# Shaping a minibinder for the ASC pyrin domain

The starting design is a helical minibinder of 89 residues. It rests its first and third helices against the pyrin domain of human apoptosis-associated speck-like protein containing a CARD (ASC).

Starting design: SEEEEEEEKEELREFAKEFVEYAKEYLKGALNNPNLSKENKEIAKIILKKVEEFEKNLDDYEKYKKLEKIYEKFAMRAARELEAREAAQ

Target: MGRARDAILDALENLTAEELKKFKLKLLSVPLREGYGRIPRGALLSMDALDLTDKLVSFYLETYGAELTANVLRDMGLQEMAGQLQAATHQ

In silico complex, binder last:
Amino acid sequence: MGRARDAILDALENLTAEELKKFKLKLLSVPLREGYGRIPRGALLSMDALDLTDKLVSFYLETYGAELTANVLRDMGLQEMAGQLQAATHQ
Amino acid sequence: SEEEEEEEKEELREFAKEFVEYAKEYLKGALNNPNLSKENKEIAKIILKKVEEFEKNLDDYEKYKKLEKIYEKFAMRAARELEAREAAQ
């Protein structure tokens, strides 16, 4: 697993329980790049940060997974966290 | 309670409807994607047929759960193939 996976995990582990729930709900409606499938609602509801990180990387791969995660964080108003994630994946 | 059971069934039916909508869209896109192998297109066709059959009876929650997992495995497999082919081009 590479740098992007670790950065995604770091971001998601720093969310509160309520923020993680909101992240999952936002993820259900976020626009997806062509060719990628939506993670089902039934799969998301029981996931902790580690499970969700692994699922994001499995569905979207590391580069797009990190981009998508940052986009959702920004949509939630977590601009600093999104920026930290993007910085970590470019380093 | 019976009221709570009815609400849960309606919620699951809505989740199943949601799944059918985006799964069909995704699978039809996969069938038309020139960068997917013939093998993966055949798999997509089989899954699409199963989703279309399930759409006729959204109350079959066991089938919904199984199809959701089959869809997930395929989506992950297809993403890796598409990325590998793009990298080779």

On binder helix 1, Phe15 and Glu18 meet target Arg41, while Tyr22 and Tyr26 line the target loop from Tyr36 to Pro40. Binder helix 3 reaches the same loop through Glu68 and Tyr71, then runs past target Lys55, Ser58, Phe59 and Leu61.

All structures and effects here are computed, and none is confirmed by experiment. Each candidate makes replacements in the template, the best design so far, and is compared with it.

## Around target Arg38, Pro40 and Arg41

What happens when E68F and Y71T are made together? Predicted affinity falls sharply, and the template stays. Binder Glu68 and Tyr71 originally rest on target Pro40, and the tyrosine also lies against target Arg38 and hydrogen-bonds to its backbone. The candidate cannot be placed reliably, so its contacts are unknown. Losing the aromatic ring is a plausible cause, but E68F may contribute.

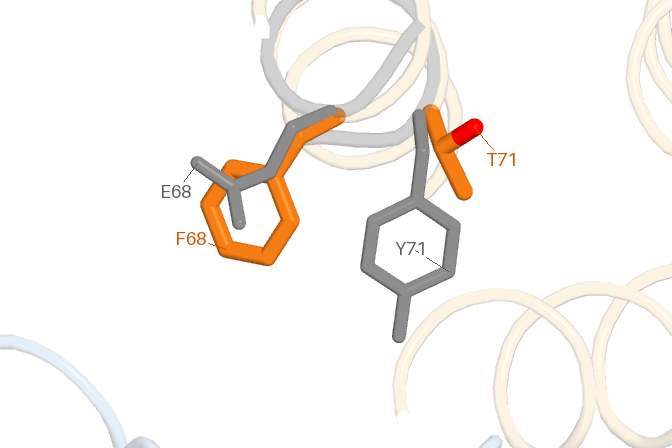
Y71T and E68F, with the old binder laid onto the new pose, old side chains gray and new ones orange; target residues, blue in close-ups, are too distant to be drawn here. Each close-up shows one of several predicted models, with close polar atoms joined by dashes; some don't hold up in repeat predictions, and the text doesn't count them.

How does the design respond to F15D, M76S and E83I? There is a large fall in predicted affinity, and the set is dropped. Binder Asp15 forms a salt bridge with target Arg41, but binder Glu18 loses its own. Binder Ser76 hydrogen-bonds to the backbone of target Ser58, giving up methionine's packing against Ser58 and Phe59, while Ile83 keeps the contact with target Leu61. The new polar bonds may not repay the lost packing.

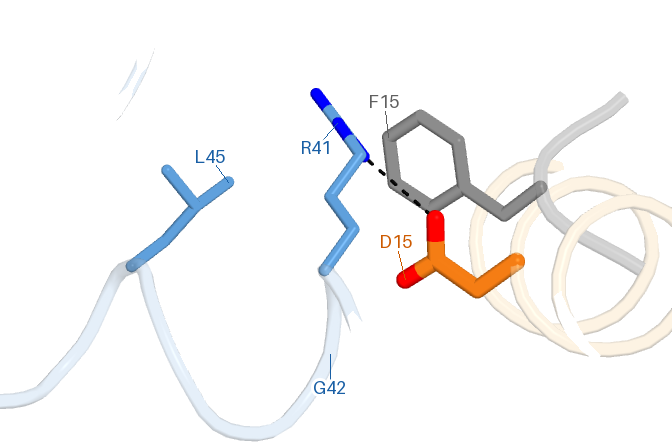
F15D beside target Arg41, Gly42 and Leu45.

What do Y71F and A79I do? Predicted affinity falls steeply, so neither is kept. No trustworthy pose emerges. Phenylalanine lacks the hydroxyl that binder Tyr71 can offer the backbone of target Arg38, and isoleucine adds branched bulk where binder Ala79 meets target Tyr36. Either could be responsible.

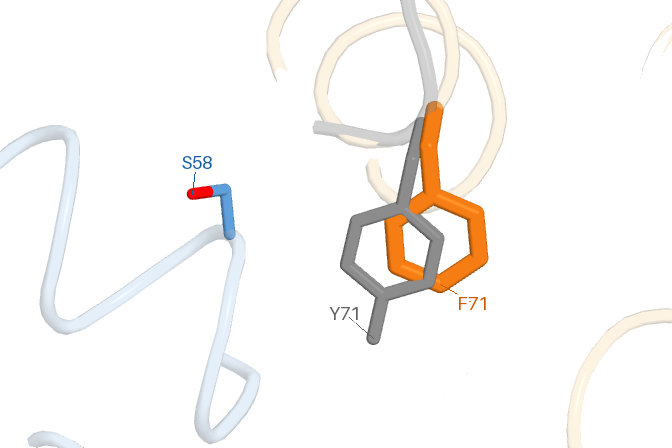
Y71F near target Ser58, with the old binder laid onto the new pose.

What follows from E18W, Y71M and E72V? Predicted affinity falls far below that of the template, which is retained. The replacements remove the tyrosine ring and the acids that pair with target Arg41 and Lys55, and the binder's placement becomes uncertain. Every candidate lacking Tyr71 behaves this way, suggesting that it anchors the binder, although it is never replaced alone.

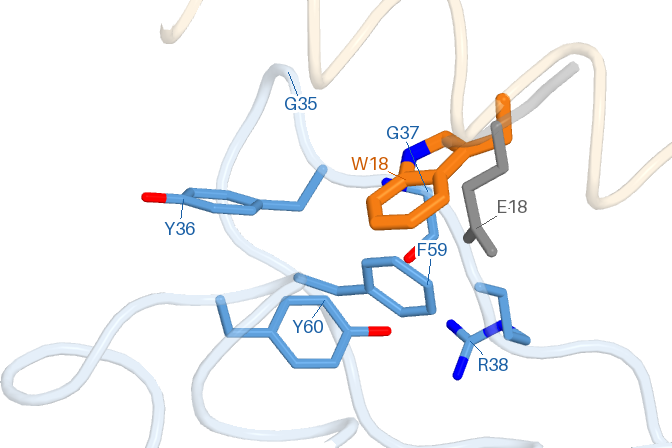
E18W with target Tyr36, Arg38, Phe59 and Tyr60, the old binder laid onto the new pose.

## Target Phe59 and the neighboring charges

Where do E72F and A75S leave the design? Predicted affinity is about level, and the template stands. Binder Phe72 exchanges the salt bridge to target Lys55 for packing across Ile39, Pro40, Lys55 and Phe59. Binder Ser75 stays against target Phe59 and adds a hydrogen bond to the backbone of Gly37. Helix 1 gains contacts while binder Glu68, Leu82 and Glu83 lose theirs, so the changes may cancel.

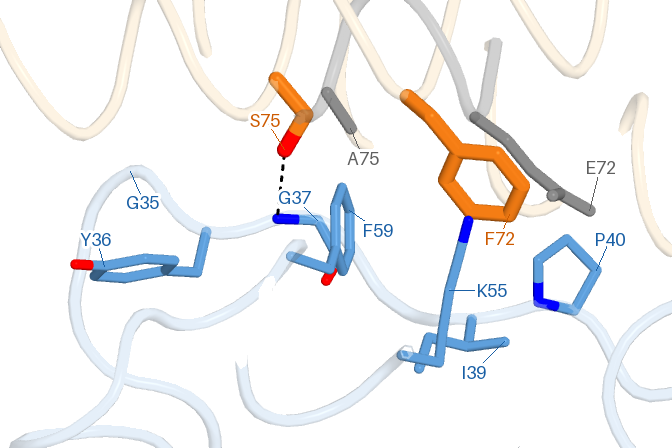
E72F and A75S among target Gly37, Ile39, Pro40, Lys55 and Phe59.

What does F15E do alone? Predicted affinity rises slightly, and this candidate becomes the template. Binder Phe15 lies against target Arg41, whereas Glu15 only grazes Arg41 and Gly42. Direct contacts do not explain the gain, though a negative charge may suit the surroundings of the arginine.

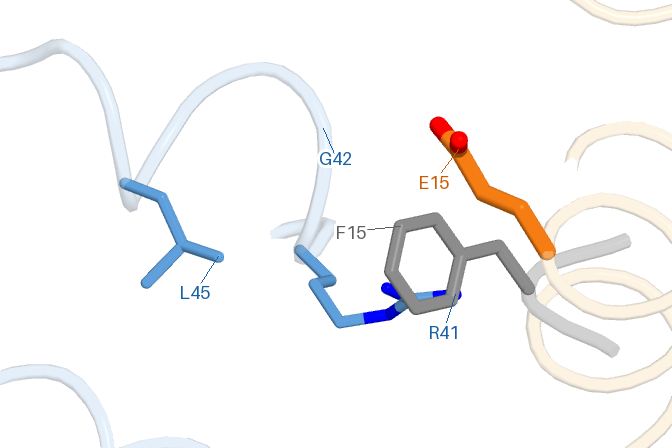
F15E near target Arg41, Gly42 and Leu45.

Does shortening an acid with E72D matter? Predicted affinity falls, so Glu72 stays. Binder Asp72 keeps the salt bridge to target Lys55 and the contact with Phe59, but no longer reaches Pro40. Binder Tyr22 also leaves that proline. With charge preserved, the likely lesson is that position 72 needs reach.

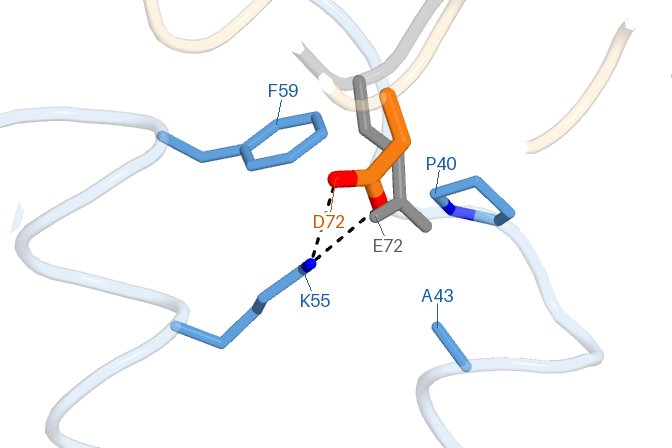
E72D with target Pro40, Ala43, Lys55 and Phe59.

## The flanks at target Leu61 and Arg41

How does R80I fare? A slight fall in predicted affinity leaves the template as it is. The long side chain of binder Arg80 lies along target Leu61, which Ile80 scarcely reaches. Being more hydrophobic probably helps little when a side chain stops short of its partner.

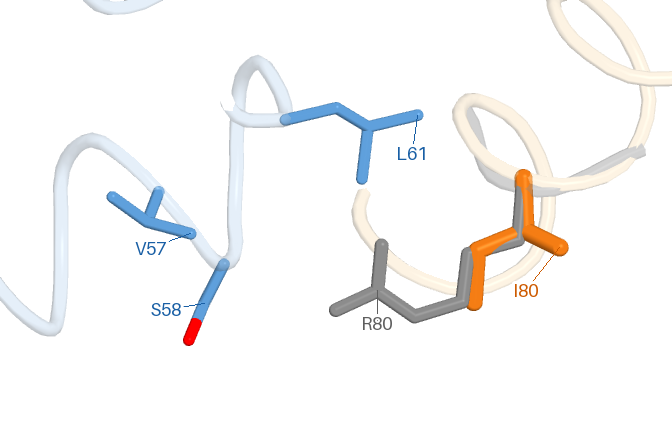
R80I near target Val57, Ser58 and Leu61.

What comes of pairing M76W with E83I? Predicted affinity hardly moves, and the pair is not adopted. Binder Trp76 preserves the contact with target Phe59 and hydrogen-bonds to the backbone of Ser58. Binder Ile83 touches target Tyr36 as well as Leu61, while binder Tyr71 loses its contact with target Pro40. Since E83I is tolerated here, the earlier loss more likely involves M76S or F15D.

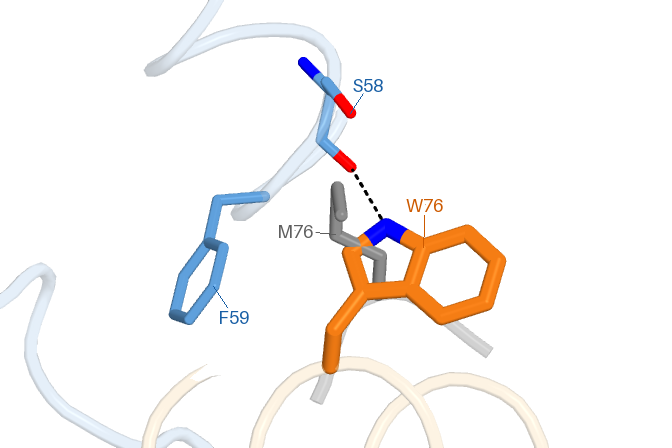
M76W beside target Ser58 and Phe59.

What is the effect of E15D, E18D and G29K on helix 1? Predicted affinity falls a little, and none is carried forward. The salt bridge to target Arg41 passes from binder position 18 to Asp15, leaving Asp18 without a lasting partner. Binder Lys29 just brushes target Glu34, where glycine makes no contact. The charge pairing seems merely relocated, and the cause of the small loss is unclear.

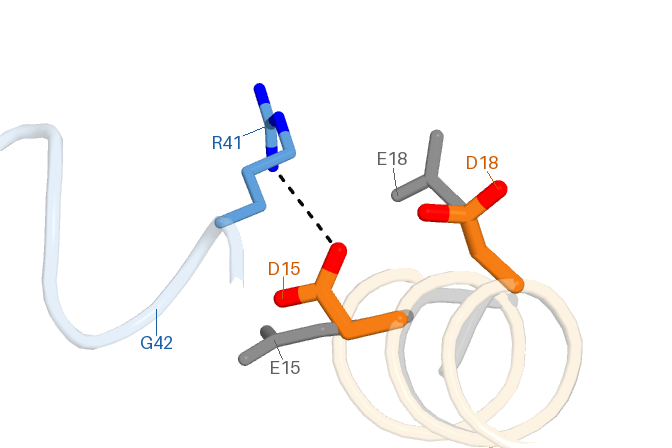
E15D and E18D near target Arg41 and Gly42.

Does the larger side chain of E83W change anything? Predicted affinity is essentially unchanged, as is the template. Binder Trp83 keeps the contact with target Leu61 and extends to Thr63. Extra surface at this edge appears to be worth little.

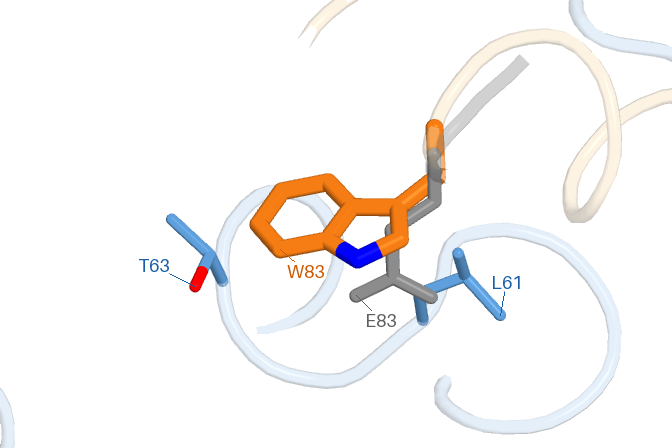
E83W beside target Leu61 and Thr63.

What about the conservative pair E18Q and Y22F? Predicted affinity holds about steady, and neither is taken up. Binder Gln18 lets go of target Arg41, and binder Glu15 takes over the salt bridge, perhaps compensating. Binder Phe22 covers target Arg38 and Pro40 as tyrosine does, suggesting that this hydroxyl is dispensable.

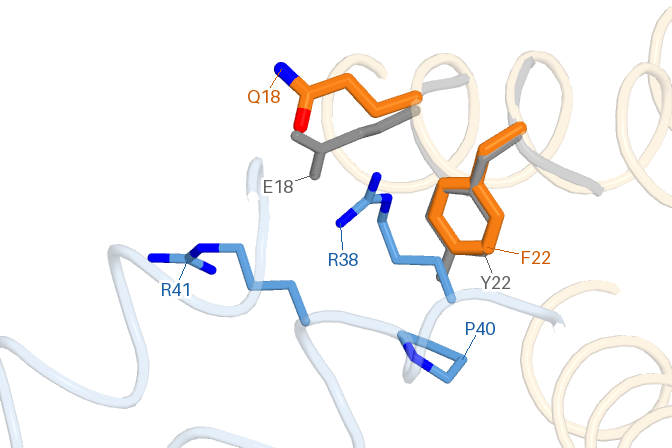
Y22F and E18Q with target Arg38, Pro40 and Arg41.

How do E18D, E68N and L82S compare with the template? They give much the same predicted affinity and are set aside. Binder Glu15 again pairs with target Arg41 as position 18 disengages. Binder Asn68 stays on target Pro40, while Ser82 loses leucine's contact with target Gly35, which binder Tyr26 picks up. Other residues seem able to cover for these outer positions.

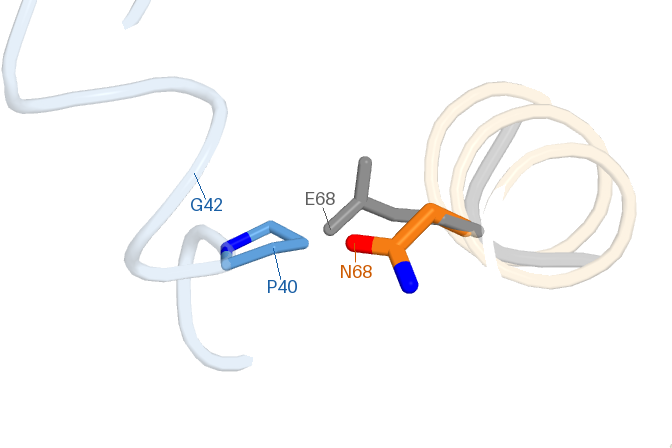
E68N beside target Pro40 and Gly42.

## The surface between target Pro40 and Phe59

What happens with A75Q, in the middle of the contact face? Predicted affinity falls, and alanine is kept. Binder Gln75 retains the contact with target Phe59, bonds to its backbone and reaches Gly37, while binder Arg80 leaves target Leu61. The added contacts do not explain a loss. Since serine is tolerated here alongside E72F, the position may simply suit a small residue.

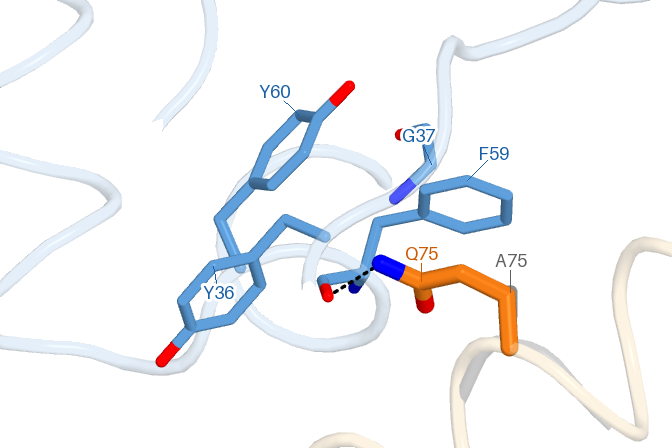
A75Q among target Tyr36, Gly37, Phe59 and Tyr60.

What results from E68M with M76E? Predicted affinity rises, and both enter the template. Binder Met68 extends from target Pro40 to Gly42, offering a flexible, nonpolar side chain to an uncharged patch. Binder Glu76 keeps the packing against target Ser58 and Phe59 and adds a hydrogen bond to Ser58. Binder Tyr71 also settles against target Phe59. Both replacements make chemical sense, but their contributions cannot be separated.

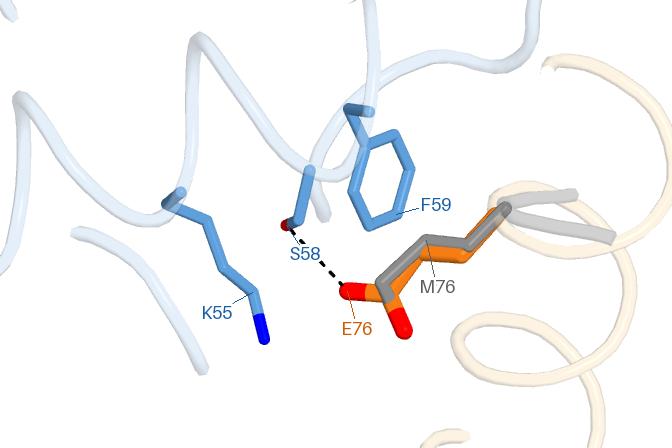
M76E with target Lys55, Ser58 and Phe59.

How do L36F, E72M and E83A act together? A slight rise in predicted affinity makes this the new template. In a binder loop, Phe36 reaches target Gly35, where leucine has no regular contact. Binder Met72 gives up the salt bridge but spreads over target Pro40, Ala43, Lys55 and Phe59, and binder Ala83 still meets target Leu61. Broader packing may outweigh the lost charge pair, though no single replacement can be credited.

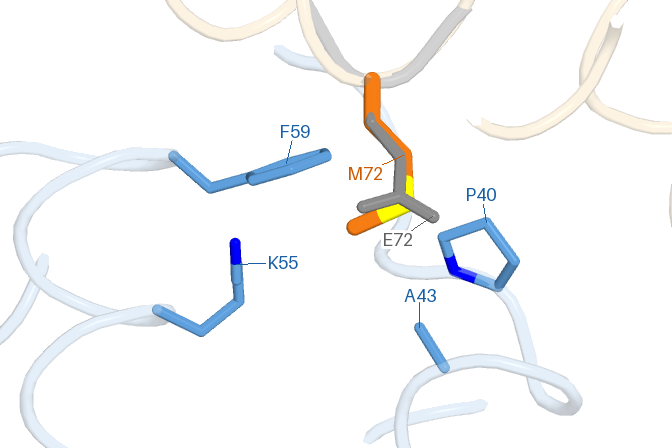
E72M among target Pro40, Ala43, Lys55 and Phe59.

What do F19M, Y64L and M72V bring? Predicted affinity falls, and the template is kept. Binder Met19 loses phenylalanine's contact with target Pro40, and Leu64 loses tyrosine's faint touch on target Gly42. Binder Val72 holds target Pro40 and Phe59 but misses Ala43 and Lys55, while binder Met68 slips off target Pro40 and Gly42. Thinner packing across this central patch is the likely cause.

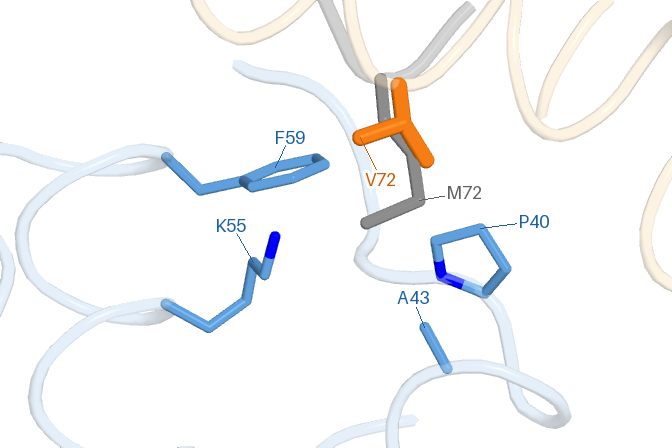
M72V with target Pro40, Ala43, Lys55 and Phe59.

## The whole interface

The best design carries F15E, L36F, E68M, E72M, M76E and E83A. Its predicted affinity is far above that of the start, and its interface is modelled with confidence. In this complex, binder Glu76 supplies the salt bridge to target Lys55 that Glu72 makes in the starting design.

Final design: SEEEEEEEKEELREEAKEFVEYAKEYLKGALNNPNFSKENKEIAKIILKKVEEFEKNLDDYEKYKKLMKIYMKFAERAARELAAREAAQ

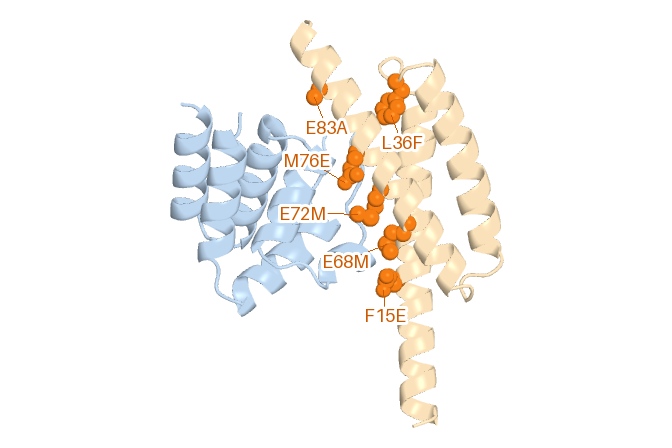
The whole final complex, with the target pale blue, the binder pale orange and side chains that differ from the start as orange spheres.

The predictions favor a binder that covers target Pro40 and Phe59 while holding the backbone of Arg38. Binder Tyr71 does all of this and appears to be the anchor. Around it, they favor a side chain with reach at binder position 72, such as methionine, and a small one at 75. Methionine at 68 works well together with glutamate at 76, which combines packing with polar bonds to target Ser58 and Lys55. Aromatic residues at binder positions 19, 22, 26 and 36 line the target loop in the best design.

The edges look more forgiving. A glutamate at binder position 15 or 18 can serve target Arg41, and binder position 83 accepts side chains from alanine to tryptophan. The predictions argue against replacing binder Tyr71, shortening position 72, putting glutamine's bulk at 75 and, more mildly, exchanging Arg80 for isoleucine. They also counsel caution about giving up central packing for an extra polar bond.